Designing a nanobody against a bacterial DUF86 protein

The target is a bacterial DUF86 domain-containing protein. Its binding site is mostly helical, with an adjoining loop, and mixes hydrophobic and charged side chains.

Target sequence: MSRRDDRVFLLHMRDAAQQAAAMVSGRTRADLDSDAILMLALTRALEIVGEASKNVSQGFRDRHPELPWQDIAGLRNRLIHEYFNVNLDLLWQIATEDAPMLERQINAVLLSLLGPASPGTAEA

Starting nanobody: EVQLVESGGGLVQAGGSLRLSCAASGSISSRYVGGWYRQAPGKQRVVVASIISDILTNYSNSVKGRFTISRDNAKNTVYLQMNSLKPEDTAVYYCWLLTEDSEQYWGQGTQVTVSS

Here is the predicted structure of the unmutated complex.
Amino acid sequence: MSRRDDRVFLLHMRDAAQQAAAMVSGRTRADLDSDAILMLALTRALEIVGEASKNVSQGFRDRHPELPWQDIAGLRNRLIHEYFNVNLDLLWQIATEDAPMLERQINAVLLSLLGPASPGTAEA
Amino acid sequence: EVQLVESGGGLVQAGGSLRLSCAASGSISSRYVGGWYRQAPGKQRVVVASIISDILTNYSNSVKGRFTISRDNAKNTVYLQMNSLKPEDTAVYYCWLLTEDSEQYWGQGTQVTVSS
């Protein structure tokens, strides 16, 4: 795949962040203790965000420093602590507070790639 | 209707420090991305730093290790601590927010001048 595939990896990042946010809709923090499928799926979604970000080209990352590339790439290492324990409080915080806003910021970047939308013709 | 009010700019000698503040007023959601941009004379406005949360931050390469972005959610305020300032940091600094409803807001800008 070519460098224009940066947009594909951004879409993967956004979709995974969106999935993480959706998984916790209507849920509580206690559900992470009692629902192993939720916990594993949520952890995997955030790992996908990090994995996809590593495939975005360095040139693209340099042009878009508004995204927290290093922190995104490191999400797995922050979630998995000693003896492969998942930090459930941090997992919950990222899924409920951070993932929705990360998705929105990635969307803003994606929209900027549509080229110069004419502001005078955008009308809205 | 969010208004951003920046403060903390000014004149400082090289090697010095400044702390910029950006207070958001009006109806703001509980979540937002905060950021600081700067524009030097004759140049494009560029990202300096962004913050989604205390664990999701980023900095341009030119300011890493010298600048720290932070926020106080109780006050809806975003900060930029600028240390080891250089003449090339001279610019108008703009606060930026992206809200949960995908609206973007900009401050009026605050001048930072670093003399050699």

All structures and binding effects here are computed predictions, not laboratory measurements. Numbering runs sequentially along each chain, without an antibody scheme. Mutations are always in the binder, and each mutant is built on and compared with the baseline, the best design so far.

Problem: In CDR2, binder Ile55 lies against target Arg78 and Ile94, and its backbone hydrogen-bonds to Arg78. What does I55W do?

Solution: Predicted binding is stronger, and I55W enters the baseline. Tryptophan gives up the backbone bond but adds packing on target Asp71 and Leu75 and a hydrogen bond to Asp98, which may outweigh that loss.

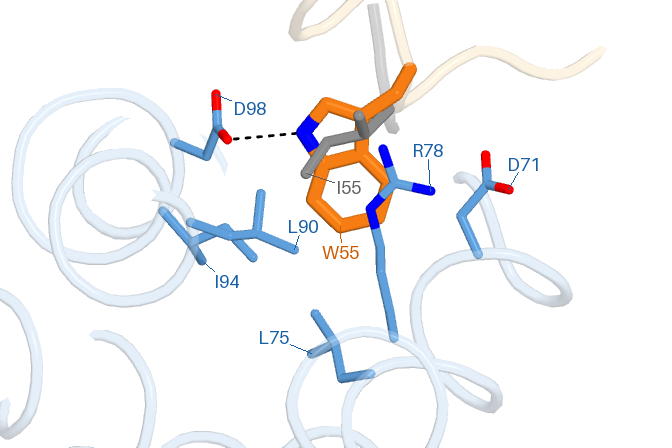
I55W near target Asp71, Leu75, Arg78 and Asp98, with the old side chain gray, the new one orange and target residues blue. These views use one predicted model apiece and draw its polar contacts as dashes; only those that persist from model to model count as bonds in the text.

Problem: Binder Arg31 in CDR1 touches target Met101 and forms a salt bridge with Glu97. How does R31Q fare?

Solution: It is expected to reduce affinity sharply, and no reliable bound structure emerges. Neutral glutamine cannot form the salt bridge, a likely cause.

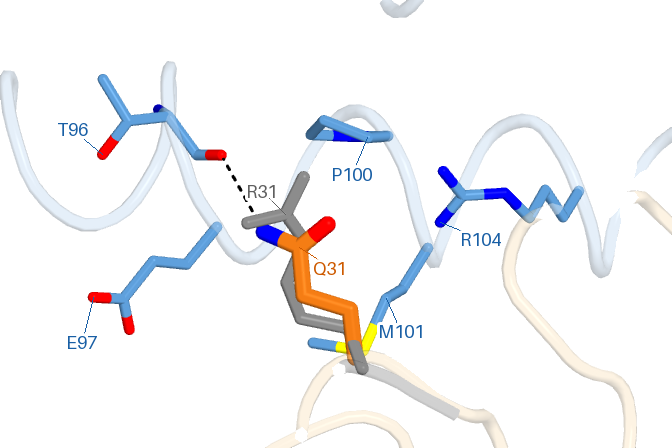
R31Q beside target Glu97 and Met101.

Problem: Binder Val33 and Ile52 both touch target Met101 and Gln105, with Ile52 also reaching Pro68 and Leu102. Binder Leu98 meets target Arg104. What follows from V33T, I52M and L98W?

Solution: Predicted binding is far weaker, and the binder's placement is uncertain. Added polarity or bulk may spoil the hydrophobic fit, but no mutation can be singled out.

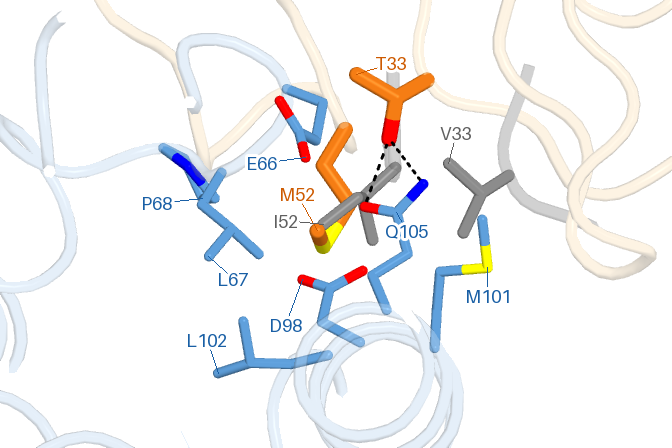
I52M and V33T near target Pro68, Met101, Leu102 and Gln105.

Problem: Binder Thr57 hydrogen-bonds through its backbone to target Asp71, binder Asn58 bonds to the backbone of target Pro65 and Leu67, and binder Ser102 grazes target Arg104. What do T57K, N58G and S102D do?

Solution: Together they are predicted to boost binding greatly, and all three join the baseline. Binder Asp102 forms a salt bridge with target Arg104. In CDR2, Lys57 keeps the backbone bond and Gly58 makes little contact, while nearby binder Ser60 now meets target Pro65. Better charge pairing may contribute, though the individual effects are not separated.

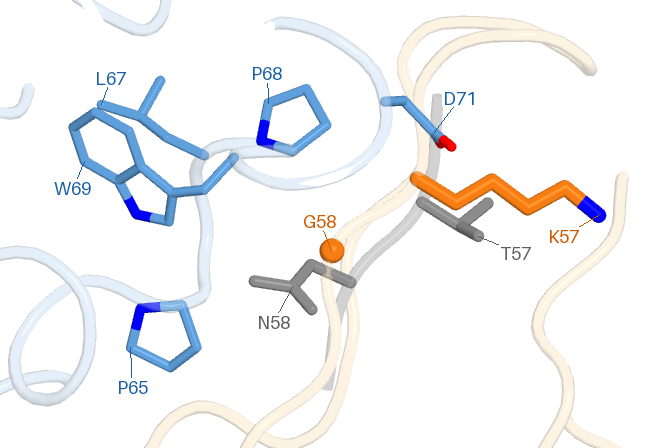
N58G and T57K beside target Pro65, Leu67, Pro68 and Asp71.

Problem: Binder Trp96 in CDR3 rests on target Gln105. What is the effect of W96L?

Solution: It is predicted to be harmless but brings no gain, so the baseline stands. Leucine makes no steady target contact, suggesting that this packing is dispensable.

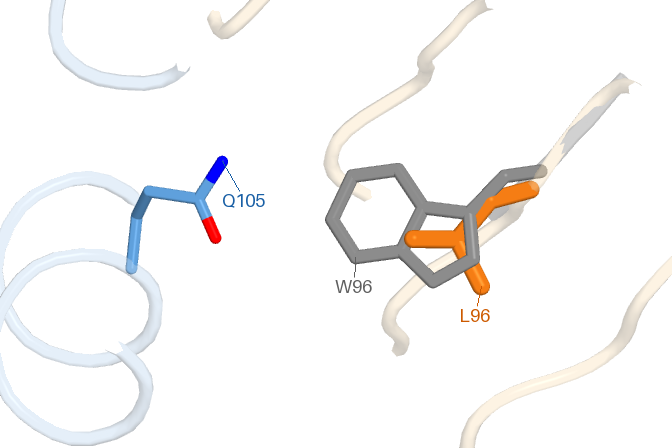
W96L beside target Gln105.

Problem: Binder Leu56 sits against target Pro68, Asp71 and Asp98. Binder Tyr32 and Thr99 skim target Met101, the latter also Arg104. How do Y32R, L56E and T99I fare?

Solution: This mutant is predicted to bind much more weakly, with no dependable placement. Glutamate may be repelled by the two target aspartates, although the other mutations could also matter.

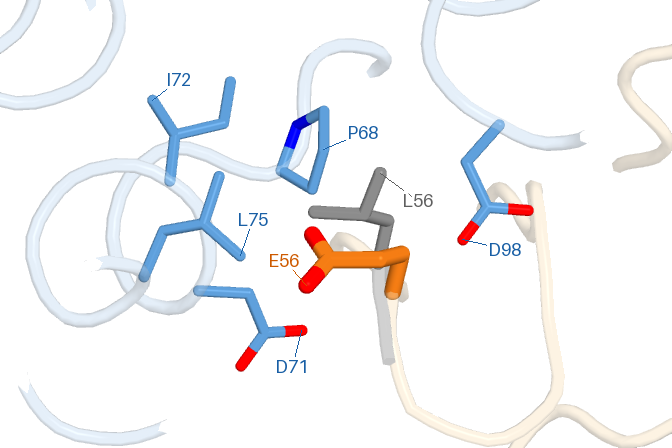
L56E overlaid on the baseline's pose, near target Pro68, Asp71 and Asp98.

Problem: Binder Ile52 in CDR2 now contacts target Pro68, Asp98 and Leu102. What happens with I52L?

Solution: Predicted binding is weaker. Leucine loses the contact with target Asp98, although binder Trp55 gains packing. Since the two side chains are isomers, branching probably governs the fit.

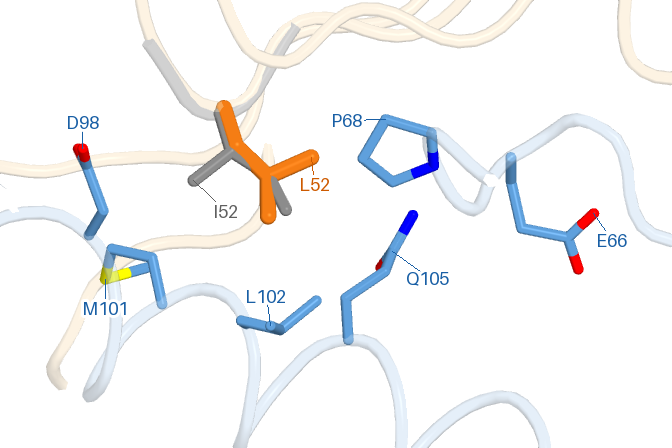
I52L among target Pro68, Asp98 and Leu102.

Problem: The backbone of binder Lys57 hydrogen-bonds to target Asp71. What does K57S change?

Solution: It is predicted to diminish binding. The backbone bond survives, so the contacts offer no clear explanation. Lysine may supply a longer-range attraction to the aspartate.

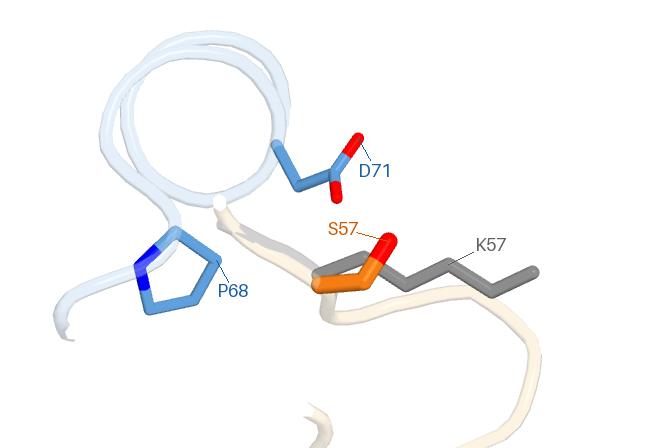
K57S near target Pro68 and Asp71.

Problem: Binder Leu56 in CDR2 touches target Pro68, Asp71 and Asp98. How does L56W fare?

Solution: The mutation is predicted to be very harmful. Tryptophan keeps those neighbors and adds target Leu75, Ile94 and Leu102, so more contact need not mean a better fit. Its double ring may crowd the site.

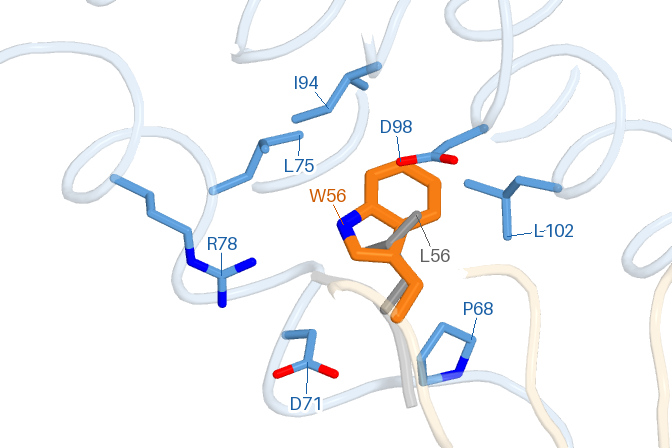
L56W among target Pro68, Asp71, Leu75, Ile94, Asp98 and Leu102.

Problem: Binder Val33 touches target Met101 and Gln105, and binder Lys57 bonds to target Asp71. Binder Glu100 touches target Met101 and bonds to Arg104. What do V33L, K57R and E100K do?

Solution: They are expected to reduce affinity greatly. Both hydrogen bonds, made by the binder's backbone, persist, but neither Leu33 nor Lys100 packs against target Met101. That loss, or a positive charge near target Arg104, may be responsible.

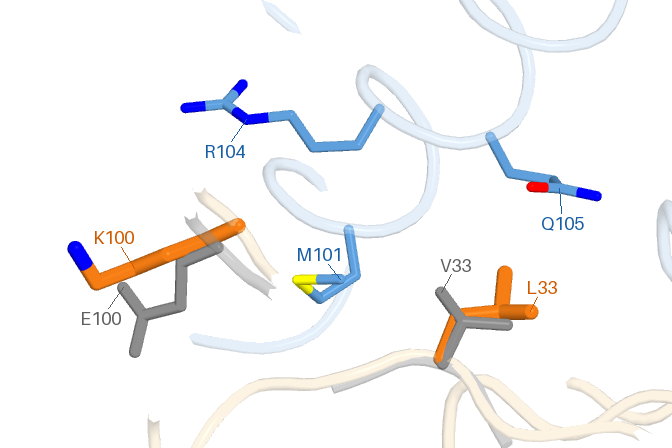
V33L and E100K near target Met101, Arg104 and Gln105.

Problem: With binder Leu56 lying against target Pro68, Asp71 and Asp98, what comes of L56F?

Solution: Predicted binding is essentially unchanged, and leucine stays. Phenylalanine also reaches target Ile72, Leu75 and Ile94, while binder Ile52 loses touch with target Pro68. A single ring seems to fit, with gains and losses perhaps cancelling.

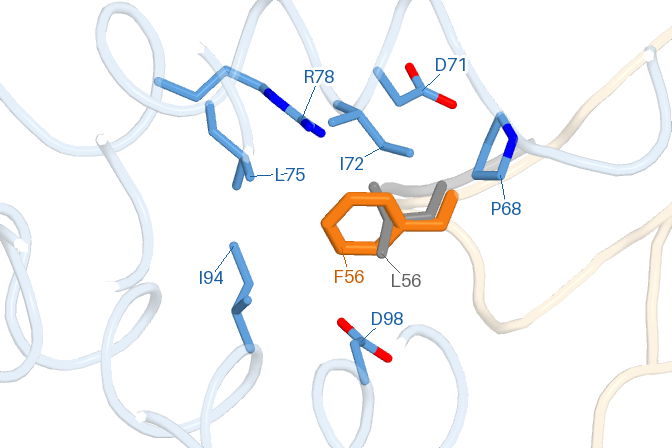
L56F among target Pro68, Ile72, Leu75 and Ile94.

Problem: Binder Leu98 in CDR3 leans on target Arg104. What is the effect of L98Y?

Solution: The mutant is predicted to bind more weakly. Tyrosine leans on the same arginine, so the contacts leave the drop unexplained.

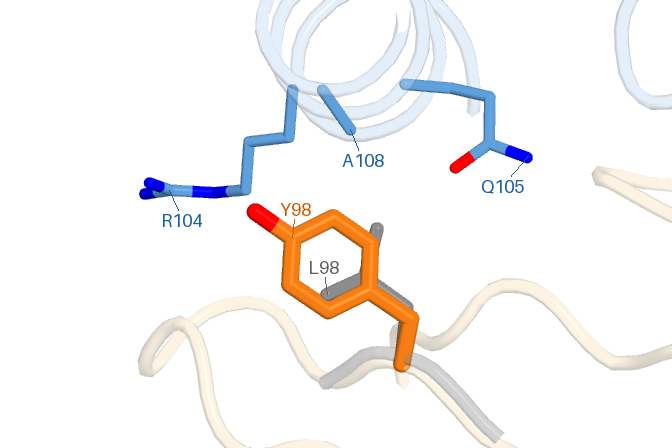
L98Y beside target Arg104 and Gln105.

Problem: Binder Ser50 hydrogen-bonds to the backbone of target Glu66, binder Ser53 bonds to target Asp98, and binder Asp102 pairs with target Arg104. What follows from S50K, S53Y and D102Q?

Solution: Predicted binding is much weaker, with no trustworthy bound arrangement. Both small serines become bulky and the salt bridge loses its negative partner, any of which could be responsible.

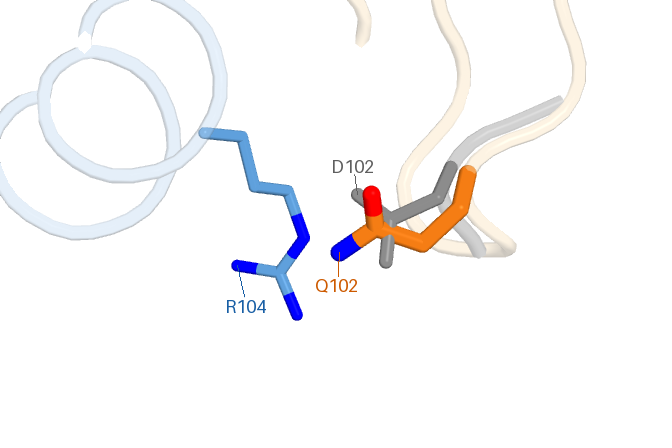
D102Q overlaid on the baseline's pose, beside target Arg104.

Problem: Binder Leu98 packs against target Arg104. How does L98R fare?

Solution: It is expected to reduce affinity. The new arginine trades that packing for a hydrogen bond to target Gln105. Taken with the tyrosine result, this suggests a preference for a compact, nonpolar side chain.

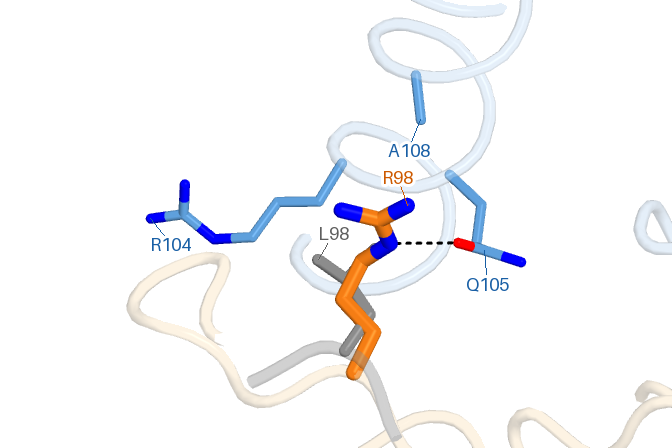
L98R near target Arg104 and Gln105.

Problem: Binder Leu56 contacts target Pro68, Asp71 and Asp98, binder Gly58 brushes the target's Pro65 loop, and binder Trp96 meets target Gln105. What do L56V, G58K and W96I do?

Solution: They are predicted to diminish binding severely, leaving the complex poorly defined. Valine may be too short, or lysine too large beside the loop. The earlier tolerance of W96L makes W96I a less likely cause.

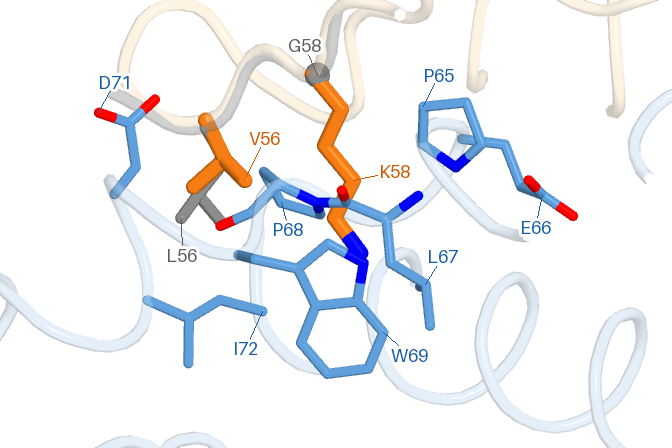
L56V and G58K overlaid on the baseline's pose, near target Pro65, Pro68 and Asp71.

Problem: Binder Trp55 now rests on target Arg78 and Leu90. What happens with W55V?

Solution: This mutant is predicted to bind more tightly and becomes the baseline. Valine keeps both contacts and restores the backbone hydrogen bond to target Arg78, while binder Leu98 regains target Gln105. Tryptophan's early extra contacts are already gone in this background, so its bulk may no longer pay.

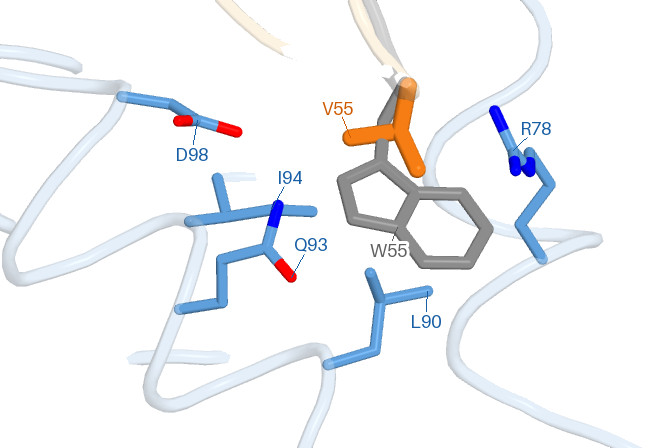
W55V beside target Arg78 and Leu90.

Problem: Binder Lys57 still bonds through its backbone to target Asp71. What does K57Y do?

Solution: Predicted binding is far weaker. The bond remains, but binder Ile52 loses contact with target Pro68. As with serine, removing the positive charge may hurt, and the ring may also disturb nearby packing.

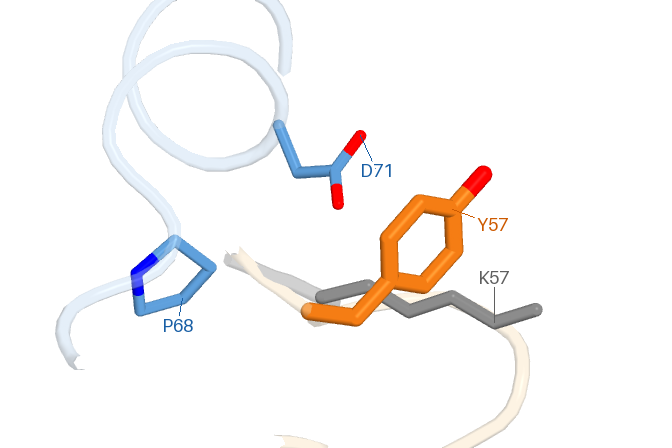
K57Y near target Pro68 and Asp71.

Problem: Binder Leu56 remains against target Pro68, Asp71 and Asp98. How does L56Q fare?

Solution: It is predicted to be very harmful. Glutamine loses the contact with target Asp71. Since phenylalanine is tolerated, this position probably needs a nonpolar side chain of suitable size.

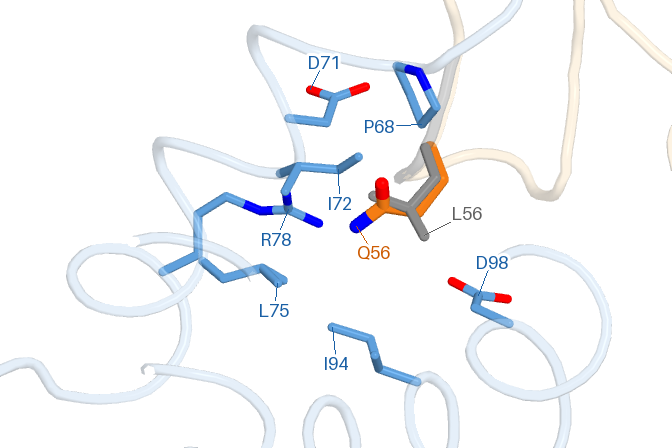
L56Q among target Pro68, Asp71 and Asp98.

The best design overall carries I55V, T57K, N58G and S102D. Its predicted binding is far stronger than the starting nanobody's, and its interface is modelled with confidence.

Final nanobody: EVQLVESGGGLVQAGGSLRLSCAASGSISSRYVGGWYRQAPGKQRVVVASIISDVLKGYSNSVKGRFTISRDNAKNTVYLQMNSLKPEDTAVYYCWLLTEDDEQYWGQGTQVTVSS

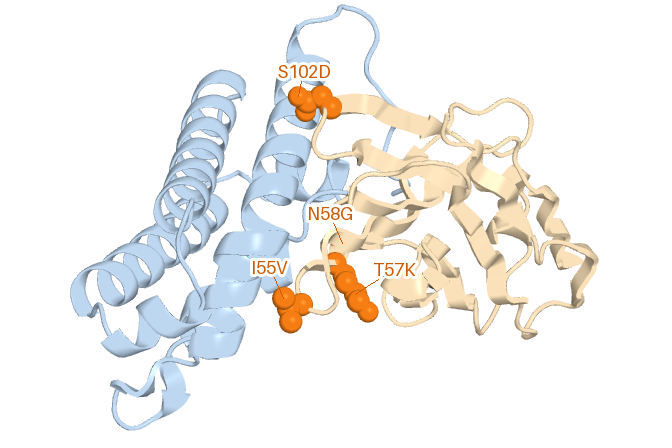
The final complex, with the target pale blue, the binder pale orange and side chains that differ from the start as orange spheres.

The predictions favor an interface built around CDR2, with binder Ile52 and Leu56 against target Pro68 and Asp98, and binder Val55 against target Arg78 and Leu90. These positions suit nonpolar side chains of the appropriate shape, as does binder Leu98. Binder Val33, Ser50, Ser53, Gly58 and Glu100 are worth retaining, though they are varied only in combinations.

The predictions also favor complementary charges: binder Arg31 near target Glu97, binder Lys57 near target Asp71 and, on evidence from combined mutations, binder Asp102 opposite target Arg104. In the binder, they argue against glutamine at 31, leucine at 52, tryptophan or glutamine at 56, serine or tyrosine at 57, and tyrosine or arginine at 98.